The target is an Mss4-like protein from Trichosporon asahii var. asahii, and the sequence used here may represent a single domain.

Target sequence: MEGYSQADILAALQRQSAAPPPPAKQYKDLDQTDLHDGSENKVNTRKLYCPREGCRAVIVQPGTCELIEAKPDLLPREDGSPFAPTEGAYWVVRGGPMAFDNIGYSRAAPEPLHPDTPGNSDGAKHKFLICAECDLGPLGWAYDAPGGKGESYLAADRLKYSHP

The site consists mostly of loops. Target residues P97, M98 and Y105 offer nonpolar surface, bordered by the basic R107, K127 and K149 and the acidic E133, D135 and D144. The binder is a helical minibinder of 84 residues.

Starting sequence: SENIEEIFEEFISKLKEKGFFTPEIVKEAAILFAFLKKKGKERQASVFLEVVKSAESPEELLFFLRQLMKKFGMSPEEAEEILR

Backbone model:
Amino acid sequence: MEGYSQADILAALQRQSAAPPPPAKQYKDLDQTDLHDGSENKVNTRKLYCPREGCRAVIVQPGTCELIEAKPDLLPREDGSPFAPTEGAYWVVRGGPMAFDNIGYSRAAPEPLHPDTPGNSDGAKHKFLICAECDLGPLGWAYDAPGGKGESYLAADRLKYSHP
Amino acid sequence: SENIEEIFEEFISKLKEKGFFTPEIVKEAAILFAFLKKKGKERQASVFLEVVKSAESPEELLFFLRQLMKKFGMSPEEAEEILR
Repeated sequence: MEGYSQADILAALQRQSAAPPPPAKQYKDLDQTDLHDGSENKVNTRKLYCPREGCRAVIVQPGTCELIEAKPDLLPREDGSPFAPTEGAYWVVRGGPMAFDNIGYSRAAPEPLHPDTPGNSDGAKHKFLICAECDLGPLGWAYDAPGGKGESYLAADRLKYSHP
Repeated sequence: SENIEEIFEEFISKLKEKGFFTPEIVKEAAILFAFLKKKGKERQASVFLEVVKSAESPEELLFFLRQLMKKFGMSPEEAEEILR
């Protein structure tokens, strides 16, 4: 159990005992038309949550991000990770860090992105995205752009979703 | 695990680079960092480095810091306790 202090464990237990996390659906259990508004931009209609059972932190609100398709298996998996290889659906988040309700950025030099990763360009730098409440990740990646408004991407199958 | 003090030092450095190093911003950020440390939420400090990059003015950065207080769930009473 690396990275967790006694205070972190206690806080997680208190959250769990105080009120149950909101019910949430897995990506695999939702139709594509349930994920977004059907517009050309495919804007999310549901809250996106941290997938950890005891956490359920809100990552973004409805109306924040746009669904795209890209290659599968674009995010790393560490040993012991609960994540499967990513499926080919990703949420694009614009507007920088304040677009998120809850997000963390990796501090370590991240593993290189696959060359075909959306938004990847020559010399682009990135950070991996994690849940800031519980450190679960990588949930996605964010590009380091001038002005701090680089696009961020979240793997749709690495999140859970609110009920309508 | 990230060292919150190192993140704070880097945050201050980025403030100076952008010309946003003012007493009010430093005070508000210090309150937030102390809150995160007190609550064992040091992992959330990484967002500050991206927030300072995204802010276009000292006034906007101050607004973002106050929004982060709300997002982190800090009450006015807790902020006052840290200041005492």

At the outset, binder helix 3 lies across the site, with R43, E50 and K53 forming salt bridges to target D135, K127 and D144, respectively. Binder V51 joins F64, L68 and K71 of helix 4 around target M98, while binder E2 and E10 pair with target R107. The structures and binding effects described, however plausible, are computed rather than measured. Each mutant is made from, and compared with, the best design so far, termed the baseline.

## E2R in the starting design

E2R is predicted to be neutral, and the baseline is unchanged. Arginine in this N-terminal loop still touches target R107, but a salt bridge gives way to two neighbouring positive charges, and binder E10 and L49 also lose their contacts with R107. A new salt bridge between binder E56 and target K149 may offset these losses.

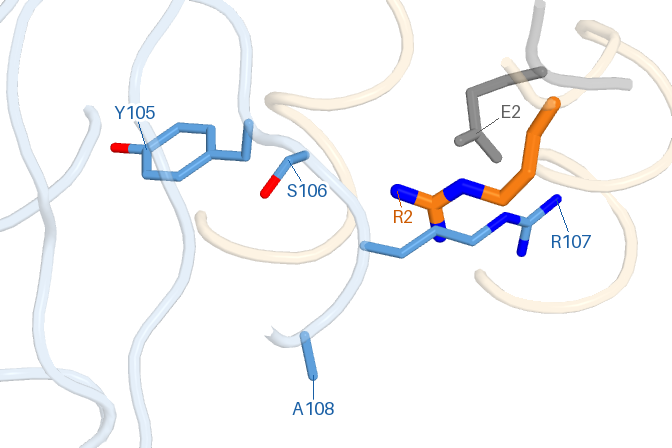
E2R near target R107, with the old side chain in gray, the new one in orange and target residues in blue. Throughout, dashed lines are the polar contacts of just the one model drawn; the text goes by what most predictions agree on, which may be fewer bonds.

## V47R

With V47R, computed binding goes down, and the mutant is set aside. Valine in helix 3 only grazes target P97, I103 and Y105, whereas arginine lies against all three and hydrogen-bonds to the backbone of target F100. These local gains do not explain the result, although binder E2 and L49 lose their packing against target R107, which may contribute.

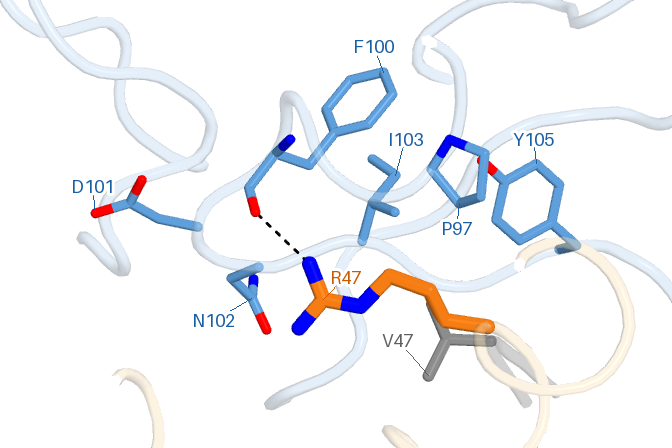
V47R among target P97, F100, I103 and Y105.

## R43H

R43H leaves the score essentially unchanged and is not retained. Histidine gives up the salt bridge from helix 3 to target D135, but stays in contact with that residue and adds packing and a backbone hydrogen bond at target A132. The old and new interactions appear to be of similar worth.

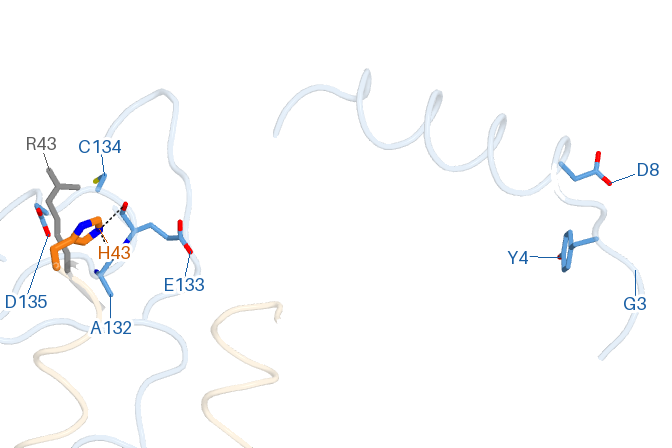
R43H beside target A132, E133 and D135.

## E2F, I7F and V51H

The mutant combining E2F, I7F and V51H is far inferior by the score and is discarded. No reliable binding arrangement is obtained. In the baseline, binder E2 pairs with target R107, binder I7 lies at its fringe, and binder V51 covers target P97 and M98. Removing the salt bridge or placing a polar ring on that nonpolar patch could each be costly, but the effects cannot be separated.

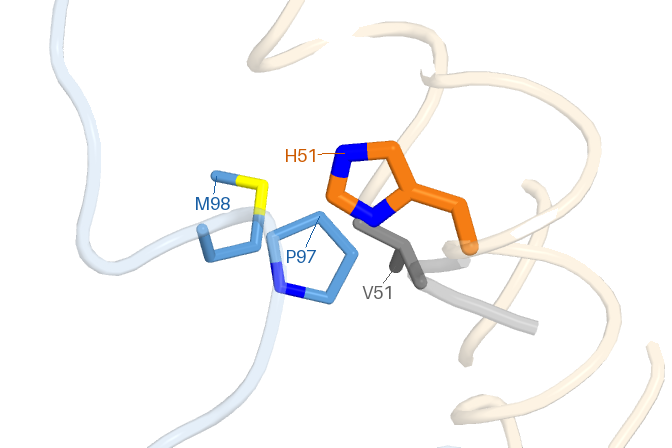
V51H with target P97 and M98.

## S46T, V47R and S54W

Together, S46T, V47R and S54W are expected to enhance affinity greatly, and all three helix 3 mutations enter the baseline. Threonine keeps the serine's hydrogen bond to the backbone of target Y105 and adds packing against Y105 and R107. Arginine extends over target P97, I103 and Y105 and hydrogen-bonds to the backbone of P97, F100 and D101, a role suited to the several donors of its guanidinium group.

Tryptophan retains the serine's contacts with target P97, G148 and K149, spreads onto G95 and G96, and gains a backbone hydrogen bond to K149. Glycines leave the main chain exposed, so a flat ring can approach closely. Binder E56 also acquires a salt bridge to target K149. No single mutation can be credited here, but the contrast with V47R alone suggests that the effect of arginine depends on its neighbours or is outweighed by theirs.

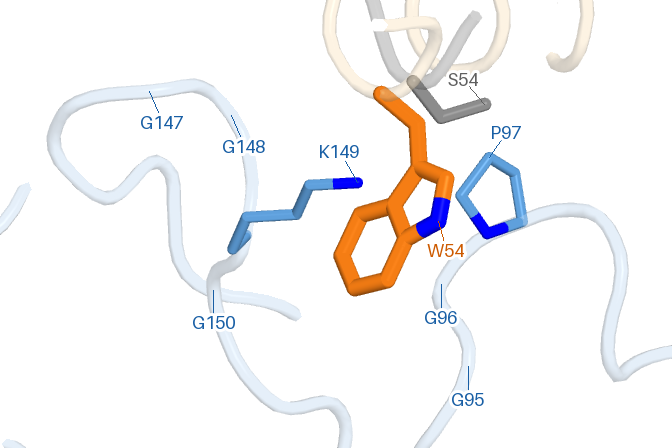
S54W with target G95, G96, P97, G148 and K149.

## E2R in the triple mutant

In this background, E2R is predicted to be strongly deleterious and is rejected. Arginine again places a like charge beside target R107, and the salt bridges from binder positions 2 and 10 disappear, as does packing by binder T46. The bridge from binder E56 to target K149 already exists and so cannot be gained in compensation, which may explain the difference from the earlier result.

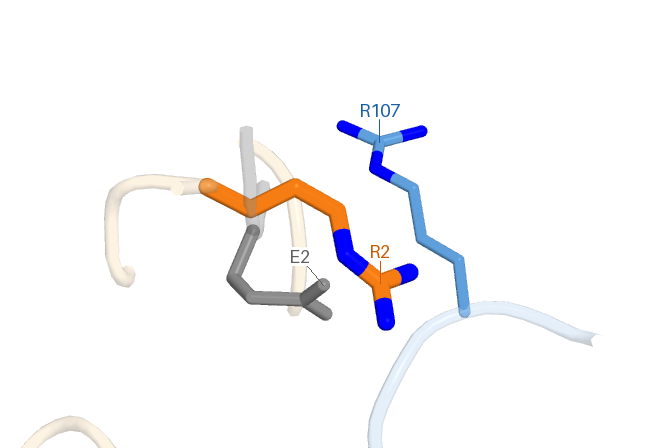
E2R next to target R107.

## F64D

Computed binding falls sharply with F64D, so phenylalanine stays. Its ring on helix 4 rests against target M98, whereas the mutant cannot be placed on the target with confidence. A short, charged side chain is a poor partner for methionine and might also disturb the packing of the binder's own helices.

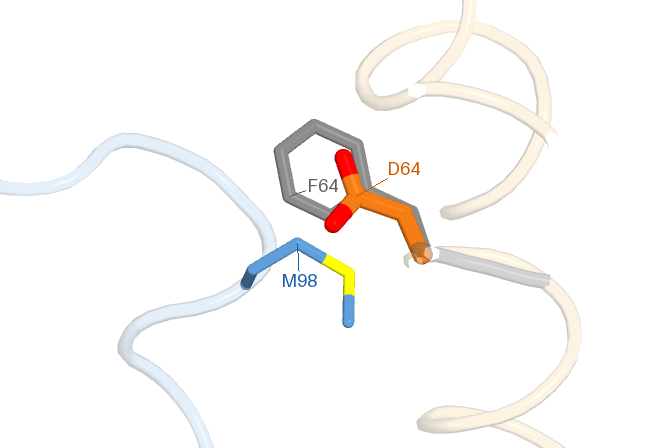
F64D near target M98, with the mutant laid onto the pose of the earlier design.

## W54Y

The W54Y mutant is comparable to the baseline by the score, and tryptophan is kept. Tyrosine still covers target G95, G96, P97 and K149. It loses the contact with target G148 and the hydrogen bond to K149, but bonds to the backbone of G95. Either aromatic ring seems adequate for this surface.

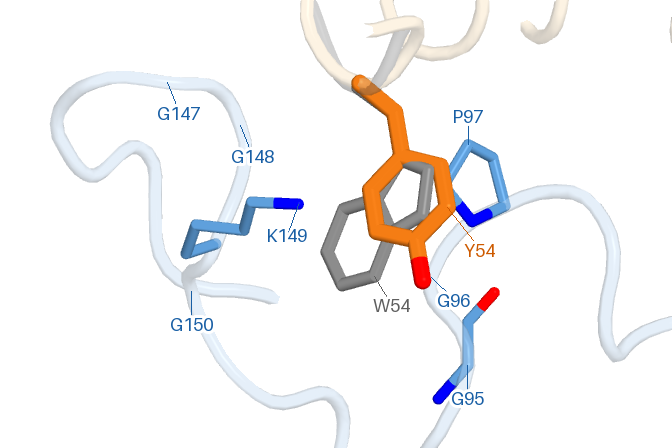
W54Y with target G95, G96, P97 and K149.

## W54T

W54T is expected to reduce affinity substantially and is not adopted. Threonine scarcely reaches target P97, G147 and G148, and binder E56 no longer lies against target K149. Set beside the tyrosine result, this suggests that position 54 needs a broad side chain to span the two glycine-rich loops.

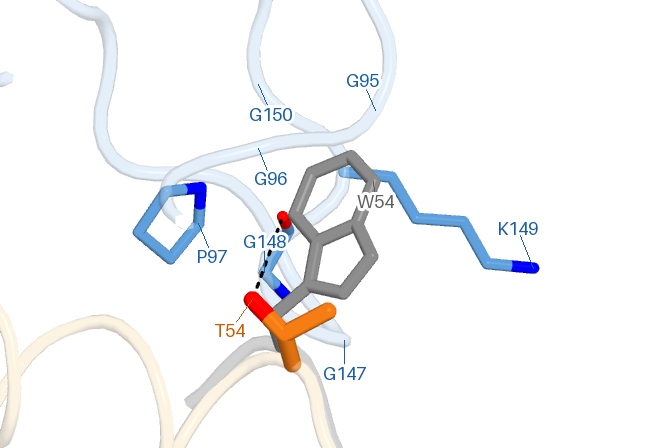
W54T with target P97, G147, G148 and K149.

## Q44L

Q44L is inferior by the score, leaving the baseline as it is. Both side chains contact target A132 from helix 3, but only glutamine can hydrogen-bond to target N102. Loss of this polar interaction, with no new contact in return, is the likely cause.

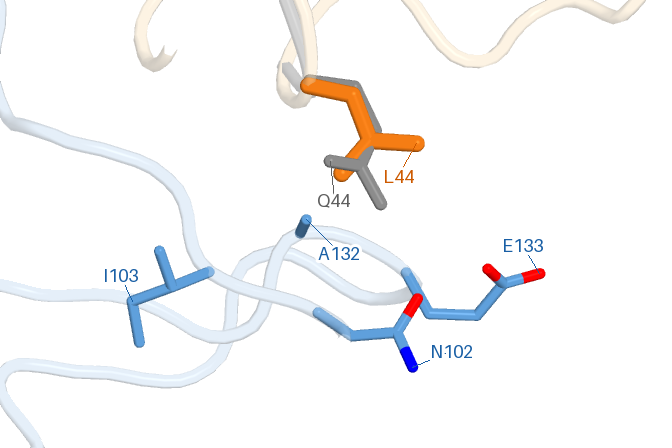
Q44L near target N102, A132 and E133.

## W54S

The reversion W54S sends computed binding steeply down and is discarded. Serine touches only target P97 and G148, and binder R47, E56 and K71 each lose an interaction, with target I103, K149 and F100, respectively. Because binder T46 and R47 remain, this mutant isolates tryptophan as a major contributor to the baseline's predicted affinity.

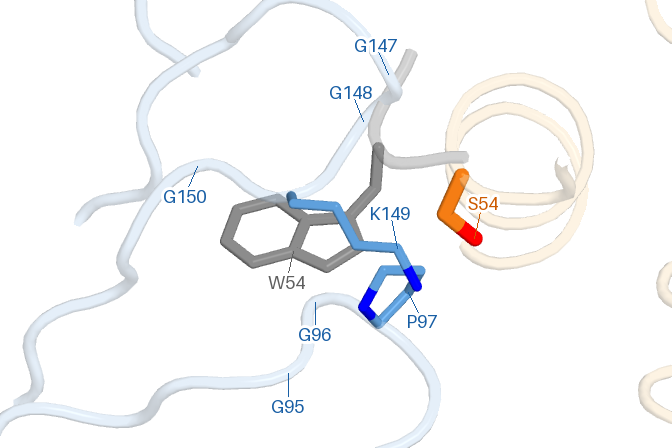
W54S with target G95, G96, P97, G148 and K149.

## E2R, N3S and Q44M

The combination of E2R, N3S and Q44M is predicted to be deleterious, and none is carried forward. As before, the salt bridges from binder E2 and E10 to target R107 are lost. Methionine, like leucine, touches target A132 without bonding to N102, while binder position 3 has no stable target contact in either form. E2R and Q44M are thus both plausible causes, though the contacts do not explain why the decline is smaller than for E2R alone.

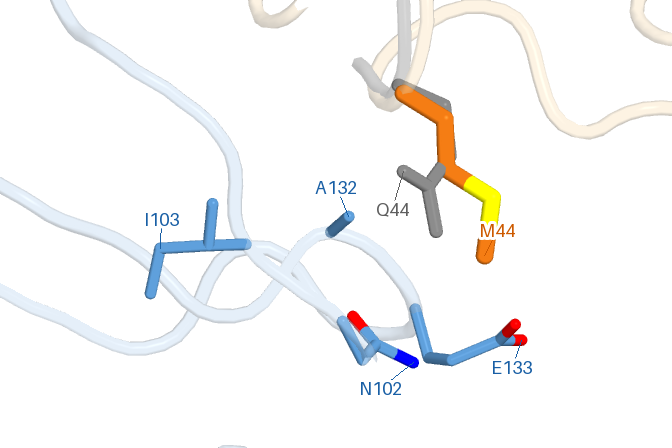
Q44M near target N102, A132 and E133.

## L49F

L49F lowers computed binding, and the baseline stands. Leucine on helix 3 makes only marginal contact with target R107, whereas phenylalanine settles against it. The added contact does not account for the decline, although a bulky nonpolar ring may be ill suited to this charged part of the site.

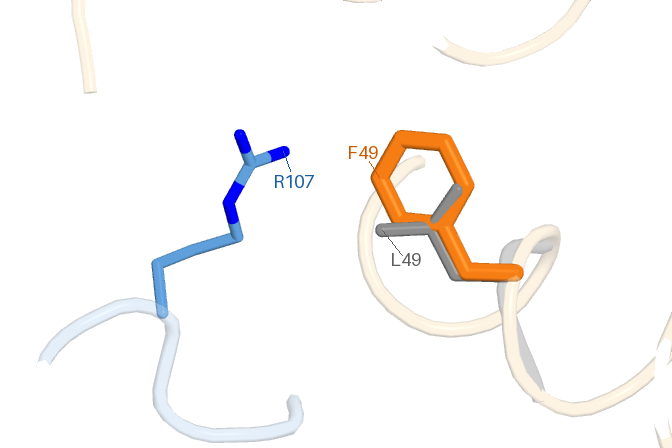
L49F beside target R107.

## K53H

A reduction in affinity is expected for K53H, which is not kept. Lysine on helix 3 forms a salt bridge with target D144, despite lying near target K127. Histidine, shorter and mostly uncharged, only brushes target D144, G147 and G148. The bridge apparently matters more than relief from the nearby like charge.

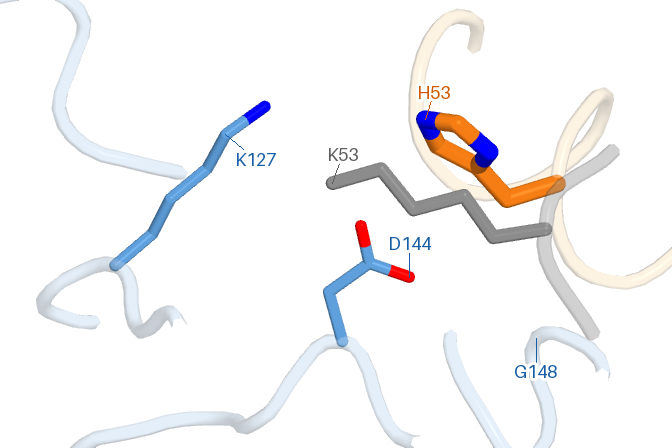
K53H with target K127, D144 and G148.

## R43T

R43T is superior by the score and joins the baseline. Arginine contacts target G104 and A132 and pairs with D135. Threonine instead hydrogen-bonds to D135 and fits against target I130 and A132, although binder K71 loses its bond to the backbone of target F100. As with histidine, the salt bridge appears dispensable, and a compact residue bearing both a hydroxyl and a methyl group may better match this mixed surface.

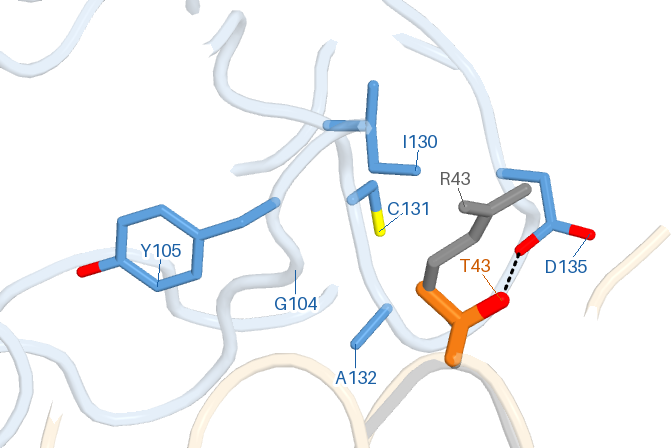
R43T among target G104, I130, A132 and D135.

## L49Q

L49Q is predicted to be beneficial and is carried forward. Glutamine exchanges a glancing contact with target R107 for one with target K127, and binder K71 recovers its hydrogen bond to the backbone of target F100. The direct contacts explain little. Taken with the phenylalanine result, the outcome suggests that this peripheral position prefers a polar side chain.

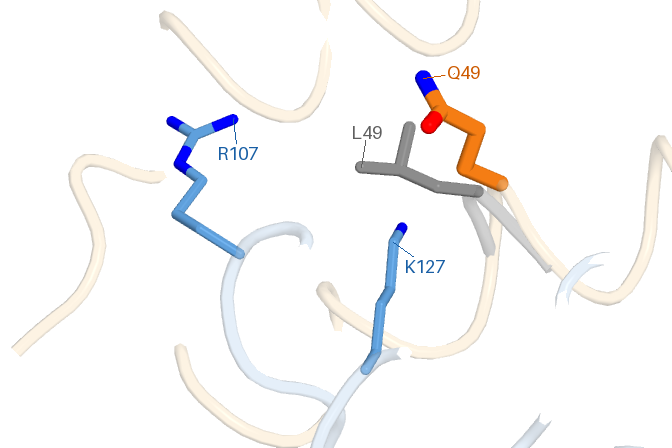
L49Q with target R107 and K127.

## R47G, W54S and K71R

When R47G, W54S and K71R are introduced together, computed binding goes far down, and the mutant is rejected. Glycine removes the hydrogen bonds to the backbone of target P97, F100 and D101, and serine uncovers target G95, G96 and P97. Arginine at binder position 71 keeps the bond to target F100 but loses contact with M98. W54S is already strongly deleterious alone in the predictions, so the shares of the other two remain uncertain.

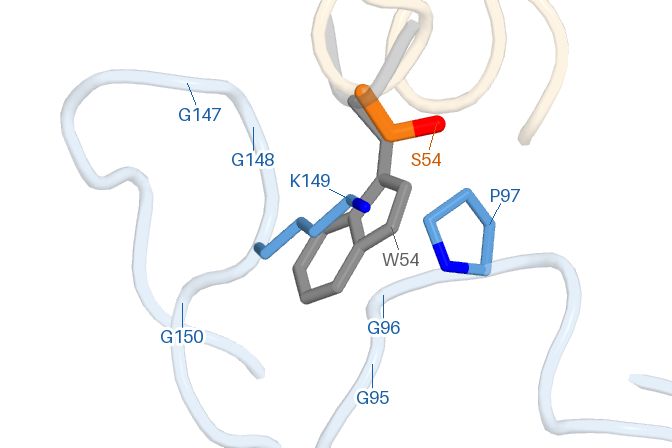
W54S near target G95 to P97 and G147 to G150.

## K71H

The K71H mutant is inferior by the score, and lysine is retained. From helix 4, lysine lies along target M98 and hydrogen-bonds to the backbone of F100. Histidine trades both interactions for packing and a backbone hydrogen bond at target D101. The long, flexible lysine seems better able to serve the nonpolar patch and the adjacent main chain at once.

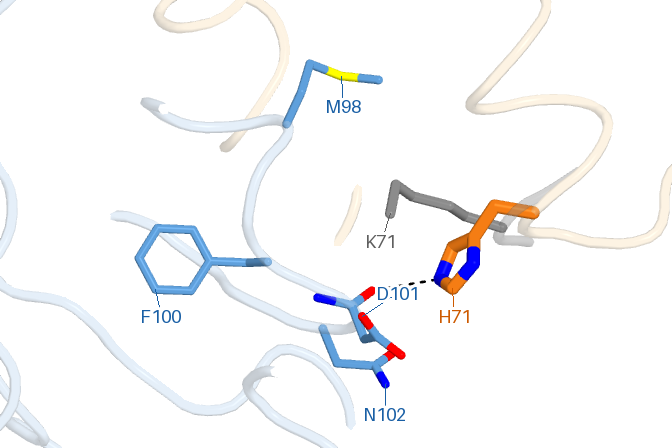
K71H with target M98, F100 and D101.

## The resulting design and the preferences of the site

The best design overall carries R43T, S46T, V47R, L49Q and S54W. It is far superior to the starting design by the score, and its interface is predicted with confidence.

Final sequence: SENIEEIFEEFISKLKEKGFFTPEIVKEAAILFAFLKKKGKETQATRFQEVVKWAESPEELLFFLRQLMKKFGMSPEEAEEILR

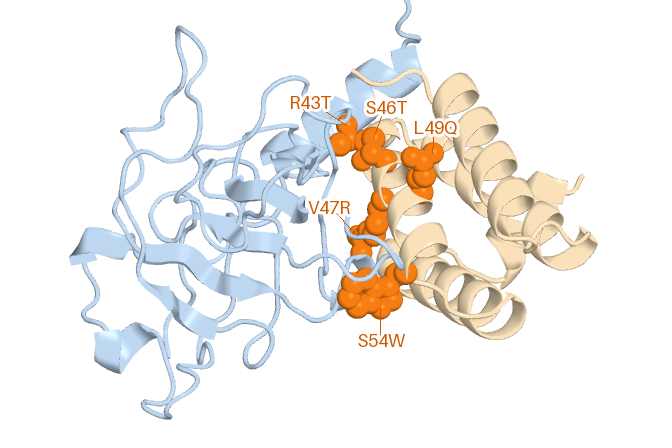
The whole final complex, with the target in pale blue, the binder in pale orange and the side chains that differ from the start as orange spheres.

The predictions favor an interface carried by binder helix 3. The clearest preference is for a large aromatic residue at position 54, either tryptophan or tyrosine, over target P97 and the glycine-rich loops. Threonine is favored at binder position 43 beside target I130 and D135, glutamine at 44 for its bond to target N102, lysine at 53 opposite target D144, and polar glutamine at the peripheral position 49. Binder T46 and R47 hydrogen-bond to the target backbone, although neither mutation is shown to help alone.

Around this helix, the predictions favor phenylalanine at binder position 64 and lysine at 71 against target M98, together with acidic N-terminal residues facing target R107. They disfavor small side chains at binder position 54, aspartate at 64, nonpolar replacements at 44, phenylalanine at 49, histidine at 53 or 71 and, once helix 3 is remodelled, arginine at 2.